User: An arginine on one of the target's strands faces this antibody Fv. How does the starting design meet it?

Target, a DUF6514 family protein from an uncultured Oscillibacter: MKEKLIASLQIACEPGLPLSLRYYLLEEVRGSGALYGIKVVEETTRAAAVAPGVTRNRQYASELIARLAGEGVTPAGLADVLAGLL

Starting Fv: VH: QVQLQESGPGLVKPSETLSLTCTVSGGSISSGYWSWIRQPPGKGLEWIGYIYYDGYANYNPSLKSRVTISVDTAKNQFSLNLNSVTAADTAVYYCARTEYSEVMGILFPAGMDVWGQGTPVTVSS VL: DIVMTQSPLSLPVTPGEPASMSCRSSQSLLMSRGVNLLDWYLQKPGQSPQLLIYLASKRASGVSDRFSGSGSGTNFTLKISRVEAEDVGVYYCMQSAGRTDTFGPGTKVDIK

Model: That is R46, which packs against VH Y33, Y50 and P109 and forms a salt bridge with VL D101. Numbering is sequential along each chain, and residues without a VH or VL label are the target's. All structures and outcomes here are computed predictions and may not reflect real binding.

User: Does VH I106->R + VL G98->Q hold the target as well as before?

Model: No, its predicted hold is far weaker. VH I106 rests on P75; arginine also reaches A49 and A76, but its charge may suit that nonpolar patch poorly. The VL glutamine, grazing L17 and T44, could also be responsible.

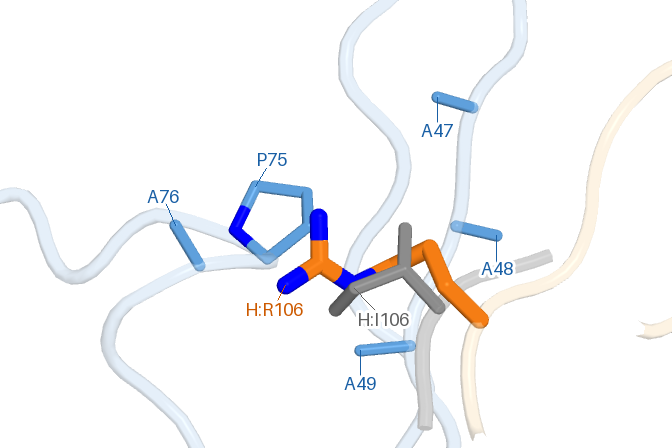
VH I106->R near A49, P75 and A76, with the old side chain gray, the new orange and target residues blue. The close-ups each come from a single predicted structure, whose polar contacts are dashed; the description keeps to bonds found in a majority of the models.

User: Would you expect VH Y33->D + VH Y50->T to loosen the hold?

Model: Yes, greatly, and the model finds no reliable placement. Both tyrosines pack on R46 and hydrogen-bond to E43. Short replacements probably leave R46 unsupported, and aspartate may repel E43.

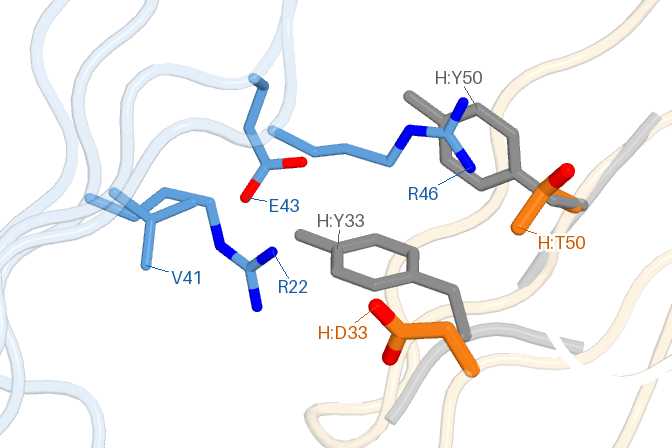
VH Y33->D + VH Y50->T laid onto the incumbent's pose, near R22, E43 and R46.

User: Is binding diminished with VH T98->S + VH I106->V?

Model: No, predicted binding is about equal, so the incumbent stays. VH 98 only brushes R46 either way. Valine keeps P75 and adds A76, preserving a nonpolar contact.

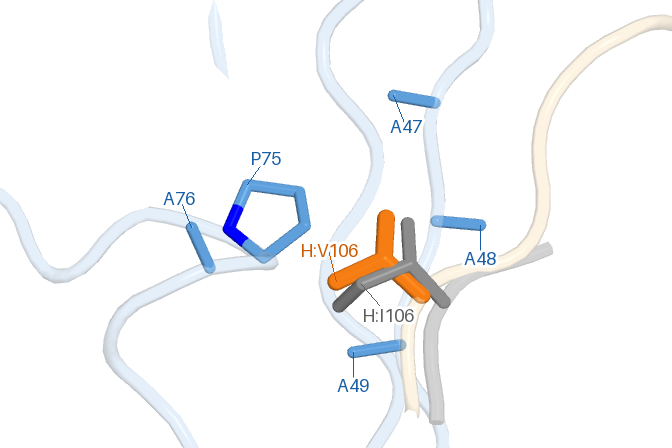
VH I106->V near P75 and A76.

User: Claim: VH Y52->Q + VH L107->T + VL S96->T beats the incumbent. Agree?

Model: Disagree; predicted binding is worse. VH Y52 lies against Y24 and hydrogen-bonds to E3 and K39. Glutamine trades all that for a bond to R22, a plausible cost. VH T107 keeps the backbone bond to A48, and VL 96 stays peripheral.

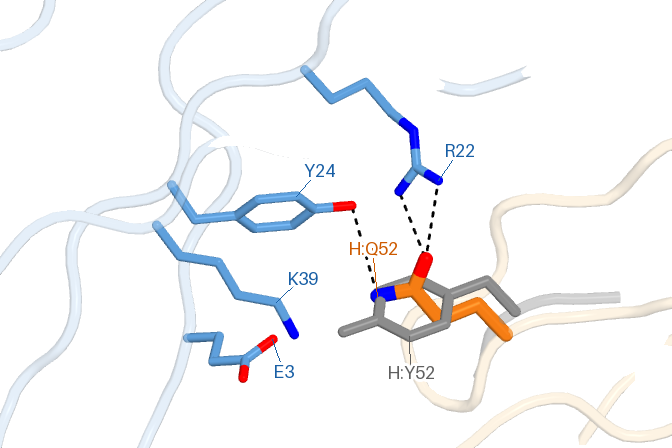
VH Y52->Q among E3, R22, Y24 and K39.

User: Before I order VH Y53->P + VH Y56->T, does it hurt binding?

Model: Yes, predicted binding suffers. Proline gives up the tyrosine's packing and hydrogen bond with E3, while threonine keeps R22 but loses E43. VH Y52 also loses its bonds to E3 and K39, suggesting a disturbed loop.

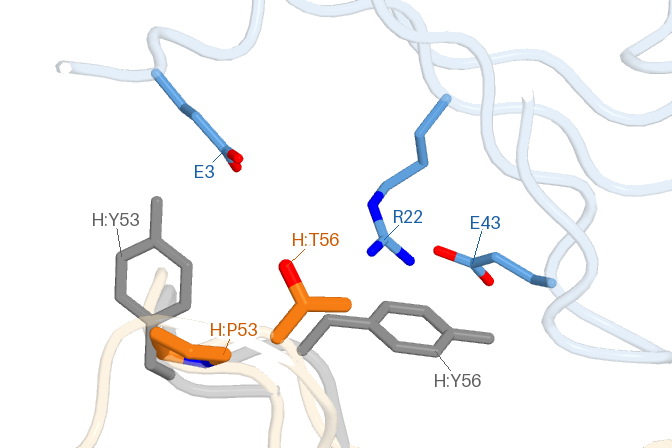
VH Y53->P + VH Y56->T near E3, R22 and E43.

User: Does VH Y33->L + VH F108->R hold on as well as the incumbent?

Model: No, the predicted hold is far weaker, with no dependable pose. Leucine lacks the hydroxyl that bonds to E43 and the ring against R46. Arginine puts a charge where phenylalanine covers A47. Either could matter.

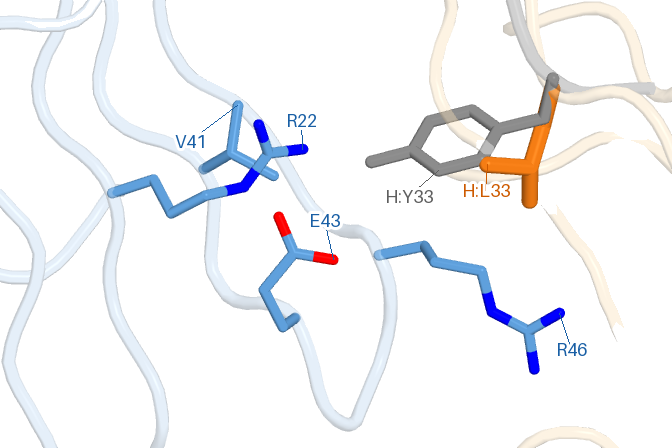
VH Y33->L near R22, E43 and R46.

User: Should VH D54->R + VH Y56->R loosen the hold?

Model: Yes, sharply, and the predicted pose shifts. VH 54 loses its salt bridge to R22 and hydrogen bond to Y24. VH R56 pairs with E43 but sits close to R22, so repulsion probably contributes.

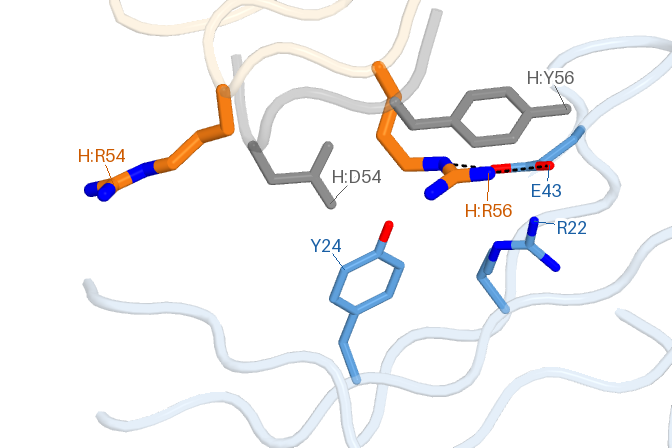
VH D54->R + VH Y56->R near R22, Y24 and E43.

User: Does VH Y100->Q + VL D101->E diminish binding?

Model: No, predicted binding is enhanced, making this the incumbent. Glutamine skims R46, as tyrosine does, and also A48. The longer glutamate keeps the R46 salt bridge. These similar contacts do not explain the gain.

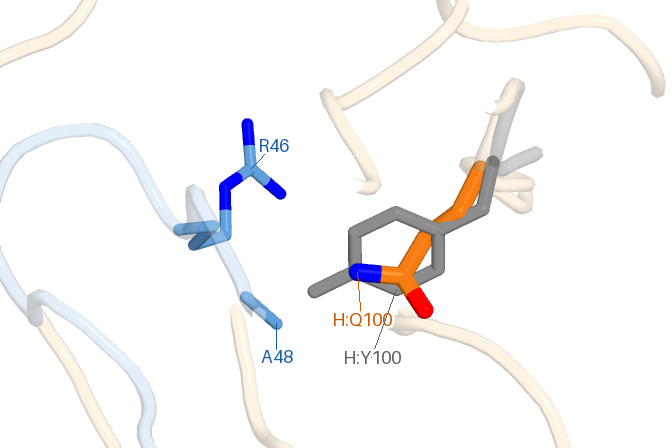
VH Y100->Q near R46 and A48.

User: Claim: VH Q100->E + VL A97->H is a better binder. Agree?

Model: Disagree; it is predicted to bind worse. Glutamate gains a salt bridge to K39, and VL 97 still only grazes T44 and T45. The contacts leave this unexplained, though shedding water from a charge can cost more than pairing repays.

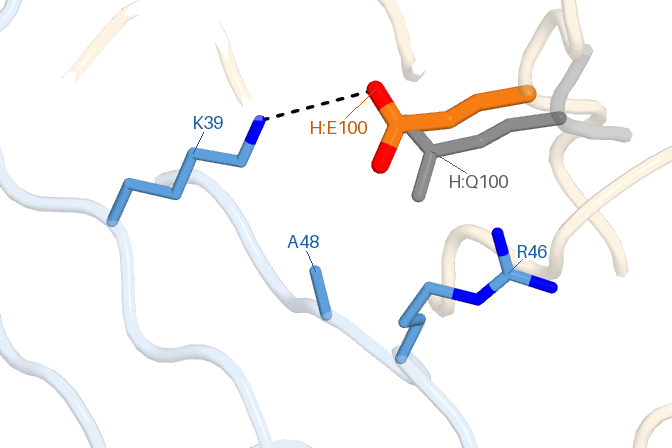
VH Q100->E near K39, R46 and A48.

User: Would ordering VH Y53->P + VH Y56->I + VH Q100->Y cost me binding?

Model: Yes, in the prediction. Proline loses a light touch on E3, isoleucine keeps R22 but drops the packing and hydrogen bond with E43, and VH Y100 merely brushes R46. VH Y52 again loses its bonds to E3 and K39, echoing the earlier proline candidate.

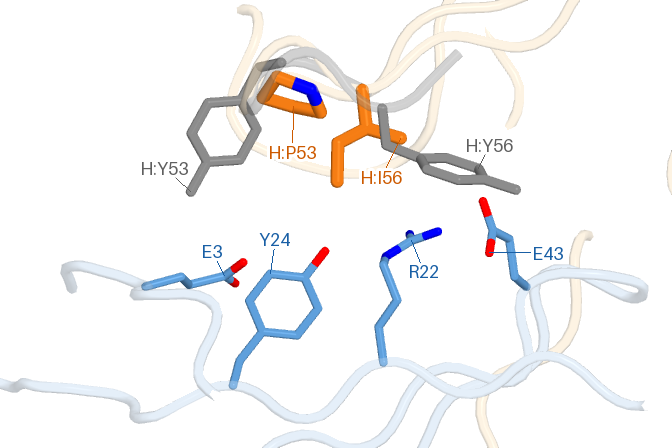
VH Y53->P + VH Y56->I near E3, R22, Y24 and E43.

User: Does VH I106->Y + VH L107->Y keep the incumbent's grip?

Model: No, its modelled grip is weaker. VH Y106 adds packing and a hydrogen bond at A76, and VH Y107 keeps A48 while reaching V50. Added contacts do not account for a loss; perhaps the rings are too bulky.

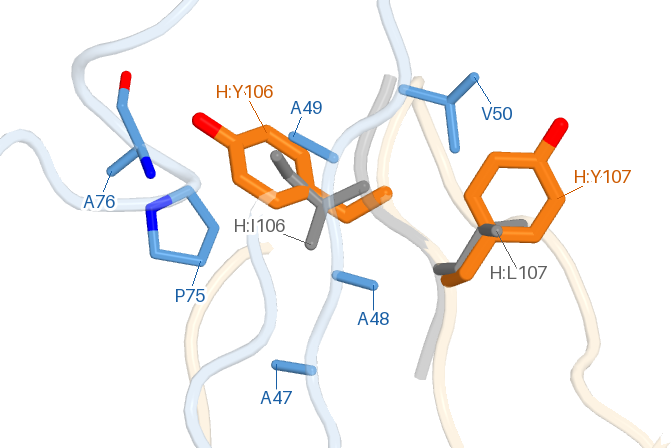
VH I106->Y + VH L107->Y near A48, V50, P75 and A76.

User: Would you expect VH I106->L + VH L107->S + VL A97->D to loosen it?

Model: No, the predicted hold tightens, and this becomes the incumbent. Leucine spreads from P75 onto A49 and A76. Serine gives up packing on A48 but keeps the backbone bond, and VL D97 stays marginal. New hydrogen bonds join VH Q100 to R46's backbone, VL G98 to T44's backbone and VL R99 to S20. No swap can be credited alone.

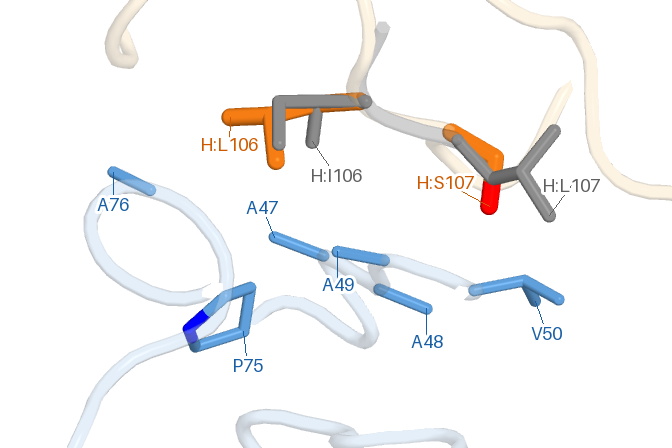
VH I106->L + VH L107->S near A48, A49, P75 and A76.

User: Is binding diminished by VH Q100->Y + VH F108->W + VH A110->G?

Model: Yes, predicted binding falls. Tyrosine forfeits glutamine's bond to the R46 backbone, one possible cause. Tryptophan still covers A47, and VH 110 stays off the target, though glycine might make the loop floppier.

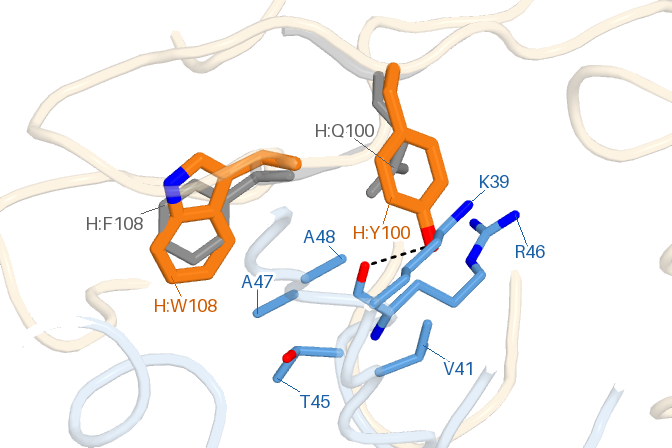
VH Q100->Y + VH F108->W near K39, R46, A47 and A48.

User: Claim: VH Y53->H + VL M31->I improves on the incumbent. Agree?

Model: Agree, it is predicted to bind better and takes over. Like tyrosine, histidine packs against E3 and hydrogen-bonds to it. Like methionine, isoleucine rests on T45. The unchanged contacts leave the reason open.

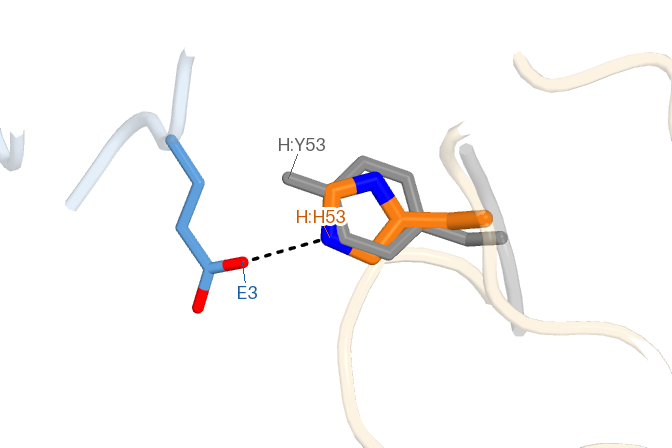
VH Y53->H beside E3.

User: Before VH Y50->D + VL S96->D goes on the order sheet, does it hurt?

Model: Yes, predicted binding suffers badly, and no trustworthy pose emerges. The VH ring against R46 disappears, and VL 96, previously skirting T44 through R46, becomes charged. Nearby acids apparently cannot replace that packing, and may repel E43.

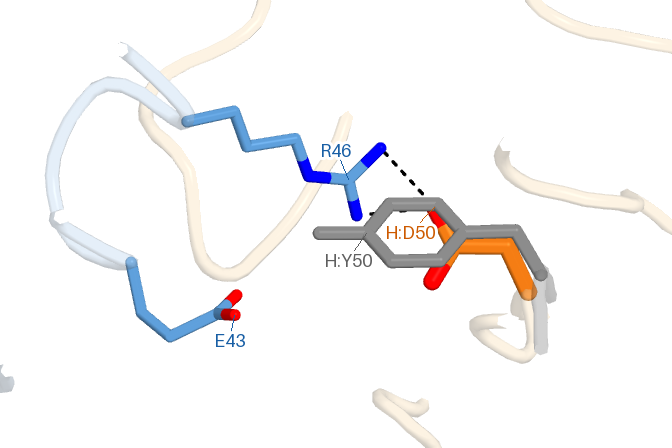
VH Y50->D near E43 and R46.

User: Does VH Y33->E + VL R99->Y hold on as well?

Model: No, the predicted hold is far weaker. Glutamate gains a salt bridge to R46 but loses tyrosine's bond to R22. VL Y99 keeps S20 and T44 and adds L17, P18 and E43. These richer contacts do not explain the drop, though every candidate replacing VH Y33 fares badly, always alongside another swap.

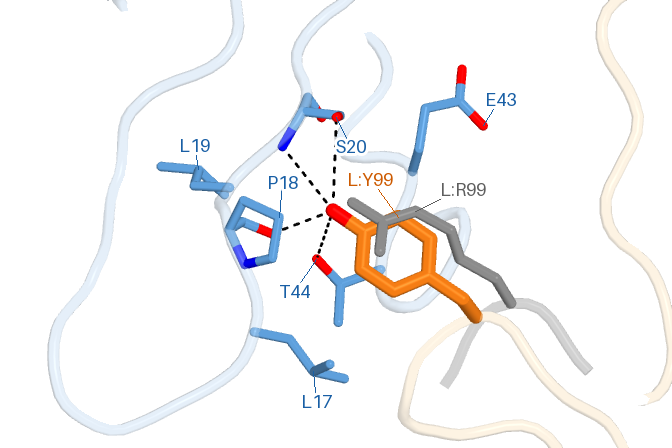
VL R99->Y near L17, P18, S20, E43 and T44.

User: Which design comes out best, and what does this target want?

Model: The best carries VH Y53->H + VH Y100->Q + VH I106->L + VH L107->S + VL M31->I + VL A97->D + VL D101->E. It is predicted to bind far better than the start, with a confidently modelled interface.

Final Fv: VH: QVQLQESGPGLVKPSETLSLTCTVSGGSISSGYWSWIRQPPGKGLEWIGYIYHDGYANYNPSLKSRVTISVDTAKNQFSLNLNSVTAADTAVYYCARTEQSEVMGLSFPAGMDVWGQGTPVTVSS VL: DIVMTQSPLSLPVTPGEPASMSCRSSQSLLISRGVNLLDWYLQKPGQSPQLLIYLASKRASGVSDRFSGSGSGTNFTLKISRVEAEDVGVYYCMQSDGRTETFGPGTKVDIK

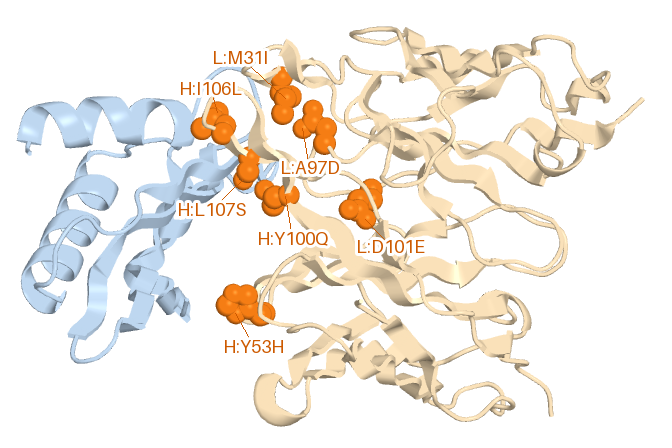
The final complex, with the target pale blue, the binder pale orange and changed side chains as orange spheres.

The predictions favor surrounding R46 with tyrosines at VH 33 and 50, glutamine at VH 100 and glutamate at VL 101. Across E3, R22, Y24, K39 and E43, they favor tyrosines at VH 52 and 56, aspartate at VH 54 and a hydrogen-bonding ring at VH 53.

Nonpolar contacts suit the rest: a modest aliphatic side chain at VH 106 for P75, phenylalanine at VH 108 for A47 and isoleucine at VL 31 for T45. VH 107 bonds to A48 through its backbone and can be small, while VL R99 engages S20 and T44.

The predictions disfavor replacing the tyrosines around R46, positive charge near R22, proline at VH 53, and arginine or tyrosine at VH 106. Since the swaps come in groups, these preferences are inferences, and extra contacts alone do not promise better predicted binding.